An isoleucine sits in a loop of human HMCES, the abasic site processing protein, and the starting nanobody in this study gathered side chains from its CDR2 and CDR3 loops around it. Every structure and binding effect described here was inferred by computation, and none was measured.

The target sequence: CGRTSCHLPRDVLTRACAYQDRRGQQRLPEWRDPDKYCPSYNKSPQSNSPVLLSRLHFEKDADSSERIIAPMRWGLVPSWFKESDPSKLQFNTTNCRSDTVMEKRSFKVPLGKGRRCVVLADGFYEWQRCQGTNQRQPYFIYFPQIKTEKSGSIGAADSPENWEKVWDNWRLLTMAGIFDCWEPPEGGDVLYSYTIITVDSCKGLSDIHHRMPAILDGEEAVSKWLDFGEVSTQEALKLIHPTENITFHAVSSVVNNSRNNTPECLAPV

The starting binder: EVQLVESGGRLVRTGGSLRLSCAASGRTFSTYAMGWFRQAPGKEREVVAAISWSGGITWHADFVKGRFTISRDNAKNTVYLQMNSLKPEDTAVYYCAARAYTLYDSPKEYDYWGQGTQVTVSS

Computed backbone of the complex, before any changes:
Amino acid sequence: CGRTSCHLPRDVLTRACAYQDRRGQQRLPEWRDPDKYCPSYNKSPQSNSPVLLSRLHFEKDADSSERIIAPMRWGLVPSWFKESDPSKLQFNTTNCRSDTVMEKRSFKVPLGKGRRCVVLADGFYEWQRCQGTNQRQPYFIYFPQIKTEKSGSIGAADSPENWEKVWDNWRLLTMAGIFDCWEPPEGGDVLYSYTIITVDSCKGLSDIHHRMPAILDGEEAVSKWLDFGEVSTQEALKLIHPTENITFHAVSSVVNNSRNNTPECLAPV
Amino acid sequence: EVQLVESGGRLVRTGGSLRLSCAASGRTFSTYAMGWFRQAPGKEREVVAAISWSGGITWHADFVKGRFTISRDNAKNTVYLQMNSLKPEDTAVYYCAARAYTLYDSPKEYDYWGQGTQVTVSS
Repeated sequence: CGRTSCHLPRDVLTRACAYQDRRGQQRLPEWRDPDKYCPSYNKSPQSNSPVLLSRLHFEKDADSSERIIAPMRWGLVPSWFKESDPSKLQFNTTNCRSDTVMEKRSFKVPLGKGRRCVVLADGFYEWQRCQGTNQRQPYFIYFPQIKTEKSGSIGAADSPENWEKVWDNWRLLTMAGIFDCWEPPEGGDVLYSYTIITVDSCKGLSDIHHRMPAILDGEEAVSKWLDFGEVSTQEALKLIHPTENITFHAVSSVVNNSRNNTPECLAPV
Repeated sequence: EVQLVESGGRLVRTGGSLRLSCAASGRTFSTYAMGWFRQAPGKEREVVAAISWSGGITWHADFVKGRFTISRDNAKNTVYLQMNSLKPEDTAVYYCAARAYTLYDSPKEYDYWGQGTQVTVSS
């Protein structure tokens, strides 16, 4: 998983993240660093995307079931990294394989500190290799959506009415992530960064790609992954598995160039 | 945190019409998507219709298409189900339910429920 769409305006995104805390109270996640949120149909590694994490990471004695939403850099920078430029990290931290997460220091250490997050997206892109050719067919992959009355067309050139019909009730994809906090050696703000945990693809996606993000399907899974105050690492890792509750459609090659940020990136072909 | 009270259920003849109301109290009604559900004896509760927090998006089950219409009046903190061309198979207890902002077609996704109102459609 190396490309996502996360294009909702902040208010729509925030409403899509409404949740209940452990006492059953309806809440919206509280934003940190909202000005760093950069919506786009075409997000790539090193860009910022919003993640959910427990309020307990920021406030002593906070209810660990309460959620913060914050933009973080895609591509985990370990807290022990000593160079001044994160782009000089000599290994790829865009994804973290679930089968080796406890063997890799870059992921094991922050996971042991409870640094679990939920990575938010409209959906993700994968490129299918066709046997016997170098052609690659991109697909947009996302949770199944309710077919509402007067349904709009995904990715159509936008009237506000079409956009609202598709996206105002969109179910966001929720992926399991690990984050870390890095203090630049020359000073400046702490860098928050994340990796997306991956698993073997479910049967429904296996013809597209052999790996998929670990998807947290439903509020119970999301709550348990986030709540490092009440849910141990061992119990949280039981949530990491493939899901068949996923759908997709083919998209044009417009998405191939990460500079393209238009609805055409995710429009069906 | 929201309390829901359904009203308007009664006995009607086949082909008749009925409007159900659900009055909400408590937290701000306009933050909730609302749904109407029904449960006949011995059957599972099923979604009939749903409406988003703003009223801009609606959904109706296929078995009621063209016959039932969900609507809301945020000024009166009320959601409605207009039921036309009633059939005996519409006989059930009808429930109003709420969740934050977005609508779903499954009872599991709704957090707050009313006590229900009986609709009986005679032959």

Numbering runs sequentially along each chain, without an antibody scheme, which makes that target residue Ile146. Each variant was built on the best binder so far, called the parent, and compared with it.

The first variant was S30D+A100S. The binder's Ser30, in CDR1, had no steady contact, while Ala100, in CDR3, only grazed target Ala18 and Gln26. With these changes made, predicted recognition of HMCES improved, and the variant became the parent. Asp30 found no partner either, but Ser100 hydrogen-bonded to Gln26. A small hydroxyl meeting an amide is a plausible source of the gain, although the two changes came together.

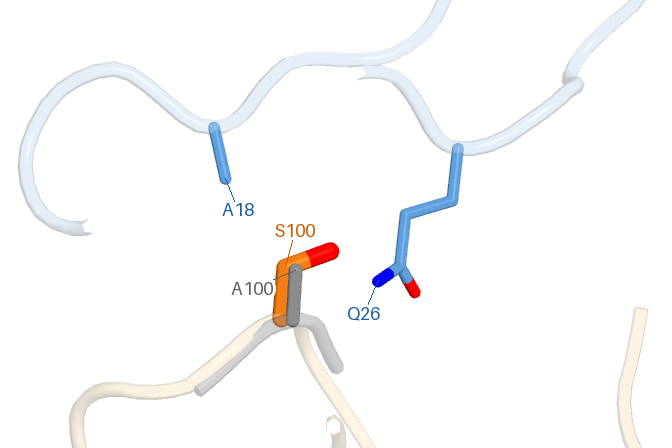
A100S beside target Ala18 and Gln26, with the old side chain gray, the new one orange and target residues blue. Each close-up shows one of several predicted models, with close polar atoms joined by dashes; the text counts only contacts that most of the models share.

D111N changed a CDR3 aspartate that rested against target Gln20. The variant was expected to fall far short of the parent and was dropped. Asn111 kept the packing and added a hydrogen bond to Gln20. Elsewhere, binder Trp59 gained contacts along target residues 147 to 149, but binder Thr58 lost its backbone pairing with target Glu149, and binder Asp105 left Ile146. That distant rearrangement may have mattered more than the new bond.

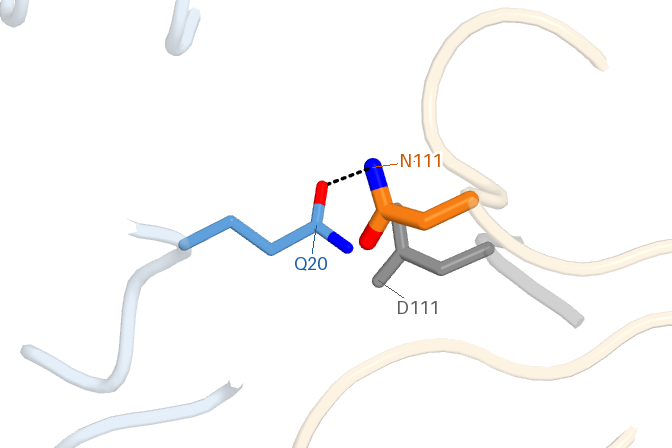
D111N beside target Gln20.

R27F+D30S+T102R altered two CDR1 residues without steady contacts, plus a CDR3 threonine that lay against target Asn169. The predicted effect was weaker binding, so the parent stayed. Arg102 touched target Ala16 and Asn169 and hydrogen-bonded to the backbones of Ala16 and Trp170, while binder Tyr104 lost contact with target Arg171. The CDR1 positions remained unengaged. A positive charge may sit poorly among the target's arginines here, but it was not tested alone.

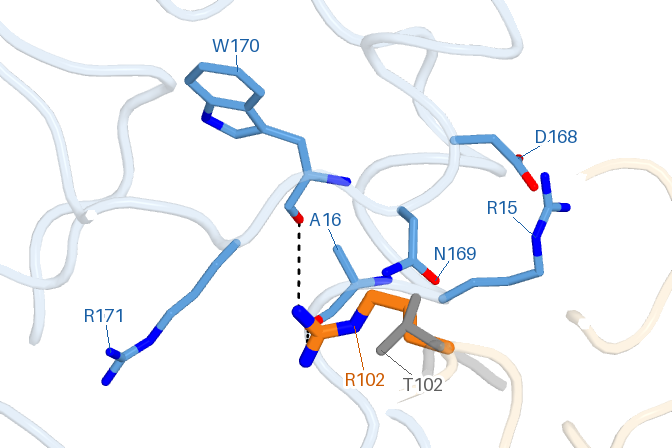
T102R among target Arg15, Ala16, Asp168, Asn169, Trp170 and Arg171.

D30S+D111Q replaced the unengaged Asp30 and the aspartate beside target Gln20. With these in place, the binder underperformed the parent in the prediction and was set aside. The longer Gln111 still met Gln20 and also hydrogen-bonded to target Gln26, so the contacts did not explain the loss.

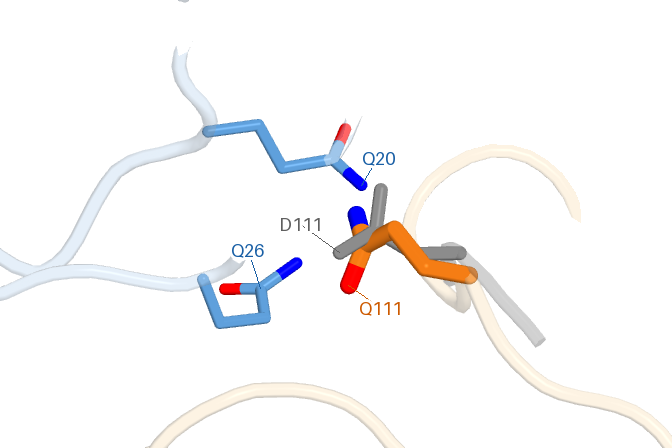
D111Q with target Gln20 and Gln26.

D30S+I57L paired the same reversion with a change in CDR2, where Ile57 nestled against target Thr148, Lys165 and Asp168. Computed affinity fell, and neither change was kept. Leu57 touched Thr148 and Asn169 but not the helical residues Lys165 and Asp168. Moving the side chain's branch point may have spoiled the fit against that helix.

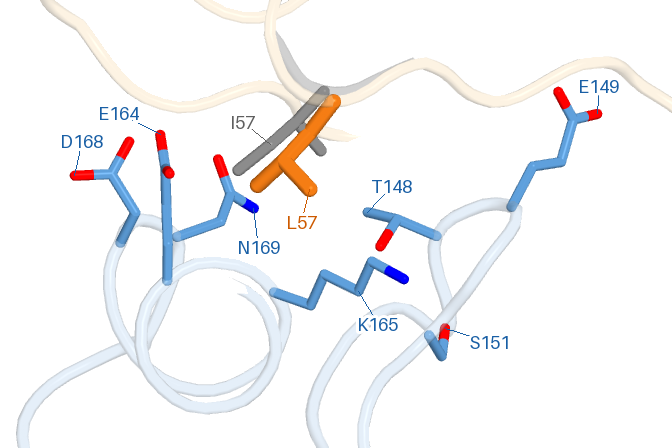
I57L amid target residues including Thr148, Lys165, Asp168 and Asn169.

D30S+S100L again reverted position 30 and replaced the serine bonded to target Gln26. This binder was predicted to hold the target less tightly, leaving the parent unchanged. Leu100 pressed against target Ala18 and Gln26, and binder Asp111 also reached Gln26. A leucine side chain cannot hydrogen-bond, and extra packing may have been a poor trade at this polar spot.

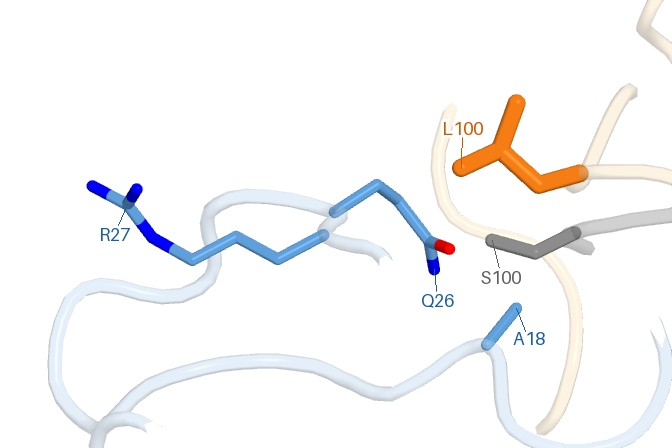
S100L near target Ala18, Gln26 and Arg27.

W59Y+T102Q changed a CDR2 tryptophan lying on target Ile146 and the threonine next to target Asn169. Modelled recognition improved, and both changes were carried forward. Tyr59 kept an aromatic ring on Ile146 and made a backbone hydrogen bond to target Glu149. Gln102 touched target Ala16 and Asn169 and bonded to the backbone of Trp170. Glutamine offered much of arginine's reach without its charge, which may have helped, though the credit could belong to either change.

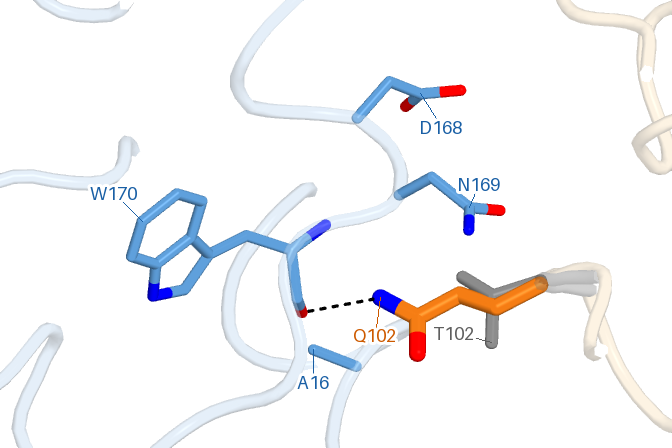
T102Q with target Ala16, Asp168, Asn169 and Trp170.

L103I+D105E+S106R lay entirely in CDR3. Leu103 and Asp105 both leaned on target Ile146, the Leu103 backbone bonded to target Asn169, and Ser106 had no steady partner. The variant was expected to roughly equal the parent and was not adopted. Ile103 and Glu105 preserved the old contacts. Arg106 formed a salt bridge with target Asp217 but approached the like-charged target Arg171, so attraction and repulsion may have offset each other. Binder Thr31 and Tyr32 also gained bonds to target Gln26, while backbone bonds to Glu149 and packing against Leu28 were lost.

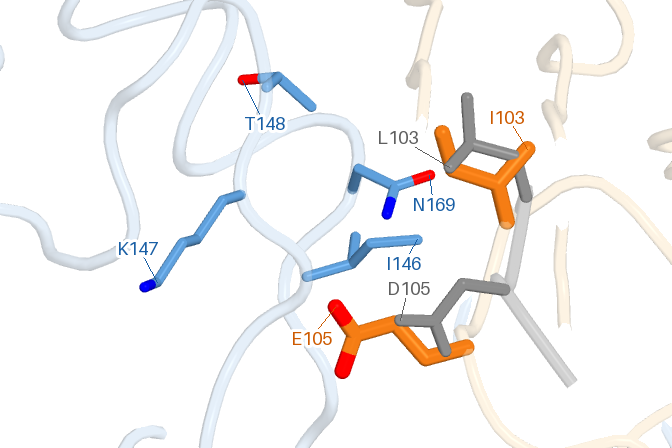
L103I+D105E beside target Ile146, Lys147, Thr148 and Asn169.

S54H+S100P+D105E+S106R repeated two of those changes, and also replaced Ser54, which brushed target Asp168, and Ser100, the partner of target Gln26. The predicted effect was weaker binding, and the parent stood. His54 bonded to Asp168, and Glu105 and Arg106 behaved as before. Pro100 touched target Ala18 and Gln26 without serine's hydrogen bond. Despite new contacts from binder Tyr32 and Lys65, packing was lost at target Asp168, Leu28 and Ile146. As with leucine, the missing hydroxyl was one suspect, but four simultaneous changes left the cause open.

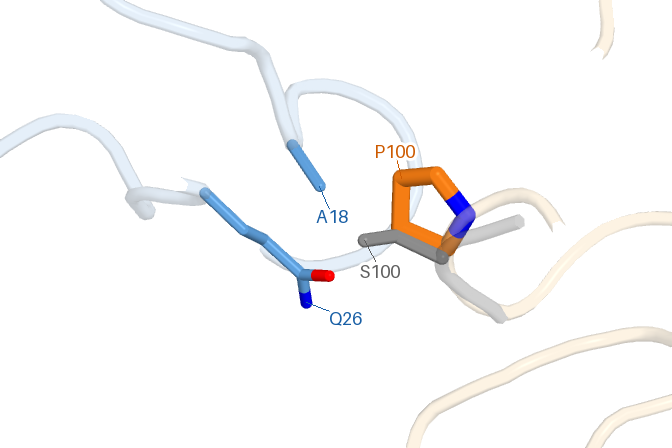
S100P next to target Ala18 and Gln26.

T58E+L103I+D111N spanned the interface. Binder Thr58 paired backbones with target Glu149, Leu103 met target Ile146 and Asn169, and Asp111 now touched target Gln20 and bonded to Gln26. In the prediction, this binder slightly outperformed the parent and replaced it. Glu58 kept the backbone pairing and added packing against Glu149, Ile103 retained leucine's contacts, and Asn111 bonded to both glutamines, although binder Tyr104 slipped off Ile146. An amide can both donate and accept hydrogen bonds, which suits glutamine partners. Yet D111N alone had fared far worse earlier, so its effect apparently depended on the surrounding sequence.

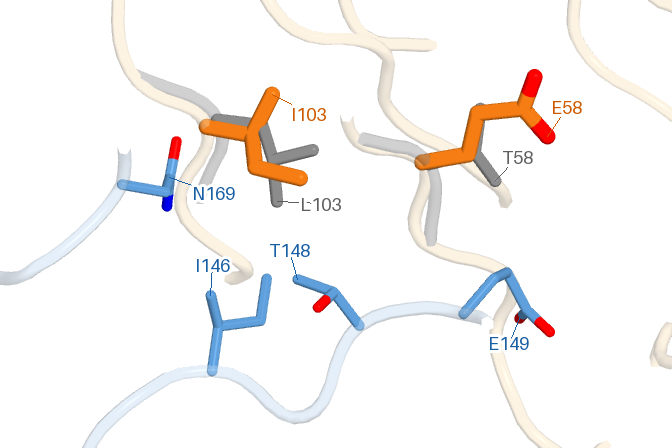
T58E+L103I with target Ile146, Thr148, Glu149 and Asn169.

I57E+Q102Y+Y112T changed the isoleucine against target Thr148, Asp168 and Asn169, the glutamine linking target Ala16, Asn169 and Trp170, and a tyrosine resting on target Gln26. Computed affinity fell sharply, and the variant was discarded. No reliable bound structure emerged, so new contacts could not be read. A negative charge near Asp168, crowding at position 102 and the loss of a ring at 112 were all possible causes.

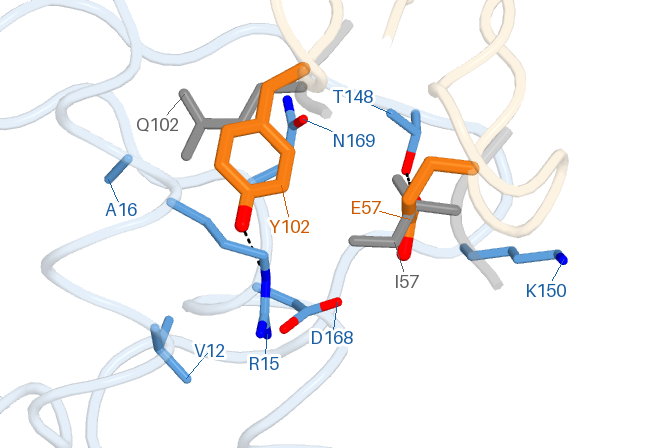
I57E+Q102Y among target residues including Arg15, Ala16, Thr148, Asp168 and Asn169.

D30S was then made alone, at a position still lacking a steady contact. The binder was predicted to bind about as tightly as the parent, which kept Asp30. Ser30 was equally unengaged, though binder Glu1 gained contacts with target Gln26 and binder His60 with Glu149. This suggested that the earlier losses involving D30S came mainly from its companion changes, and the first gain from A100S, bearing in mind that the parent had since changed.

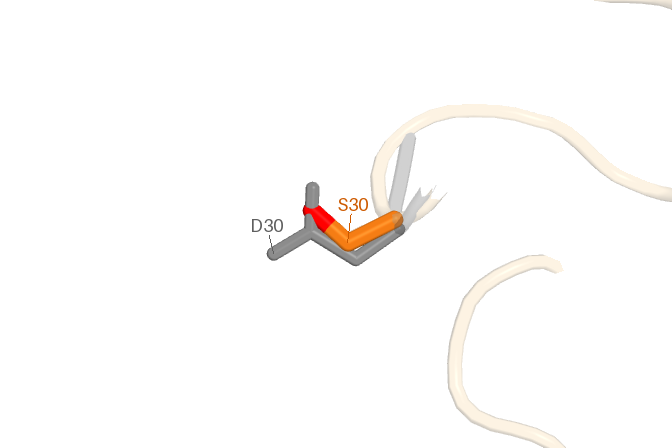
D30S, with no target residue close enough to draw.

E58T reverted the glutamate that lay against target Glu149 and paired with its backbone. Predicted binding became neither noticeably stronger nor weaker, and Glu58 stayed. Thr58 kept the backbone bond without the packing. Meanwhile, binder Tyr112 bonded to the backbone of target Gly24, and binder Tyr101 left Leu28. Position 58 seemed to work chiefly through its main chain, which either residue could supply.

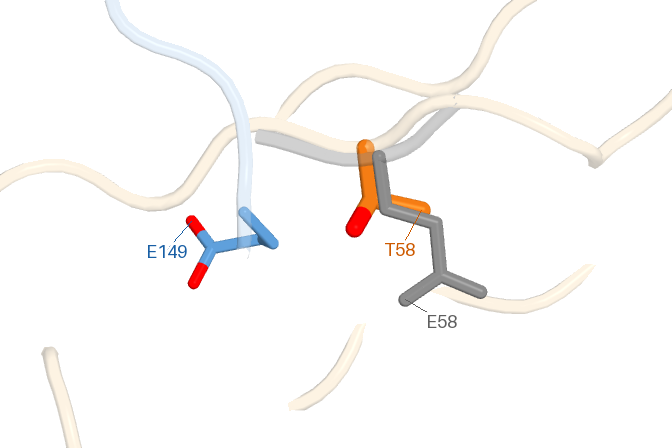
E58T beside target Glu149.

T28D+S106R put charges at a CDR1 and a CDR3 position, neither in steady contact with HMCES. With both in place, the modelled binder underperformed the parent and was not kept. Asp28 found no partner, while Arg106 again bridged to target Asp217 close to Arg171. Contacts appeared at target Lys165 and Asp168, and some packing at Glu149 and Leu28 disappeared. No variant containing Arg106 improved on its parent, perhaps because the neighboring positive charge cancelled the value of the salt bridge.

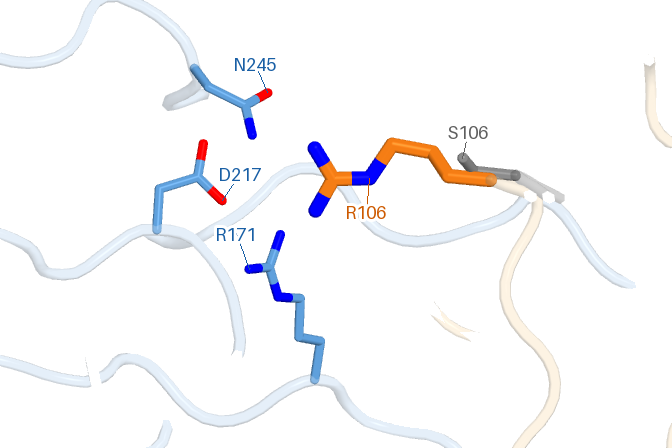
S106R with target Arg171, Asp217 and Asn245.

The best design overall carried S30D+T58E+W59Y+A100S+T102Q+L103I+D111N. It was predicted to bind far better than the starting nanobody, with a confidently modelled interface.

Its sequence: EVQLVESGGRLVRTGGSLRLSCAASGRTFDTYAMGWFRQAPGKEREVVAAISWSGGIEYHADFVKGRFTISRDNAKNTVYLQMNSLKPEDTAVYYCAARSYQIYDSPKEYNYWGQGTQVTVSS

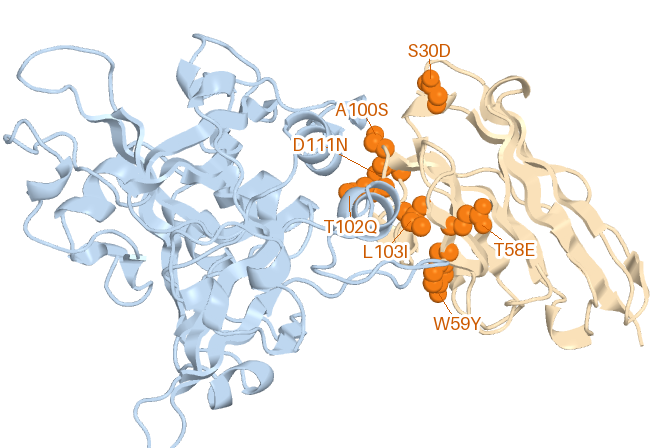
The whole final complex, with the target pale blue, the binder pale orange and side chains that differ from the start as orange spheres.

The predictions favored a binder that surrounded target Ile146 with an aromatic ring at position 59, leucine or isoleucine at 103, and aspartate or glutamate at 105. They preferred isoleucine at 57, against target Thr148, Asp168 and Asn169, and retained backbone bonds from binder positions 58 and 103 to target Glu149 and Asn169. The binder's aromatic Trp53 and Tyr101 covered target Arg15, and Tyr104 covered Arg171, though none of these was varied.

At the polar parts of the site, the predictions favored neutral hydrogen-bonding side chains: a small serine at 100 for target Gln26, with binder Tyr112 alongside, and glutamine at 102 for the backbone of target Trp170. Asparagine at 111 suited target Gln20 and Gln26 only in the later sequence context. They disfavored variants carrying leucine or proline at 100, leucine or glutamate at 57, arginine or tyrosine at 102, or glutamine at 111, although each came with other changes, and they offered no reward for placing a positive charge beside target Arg171.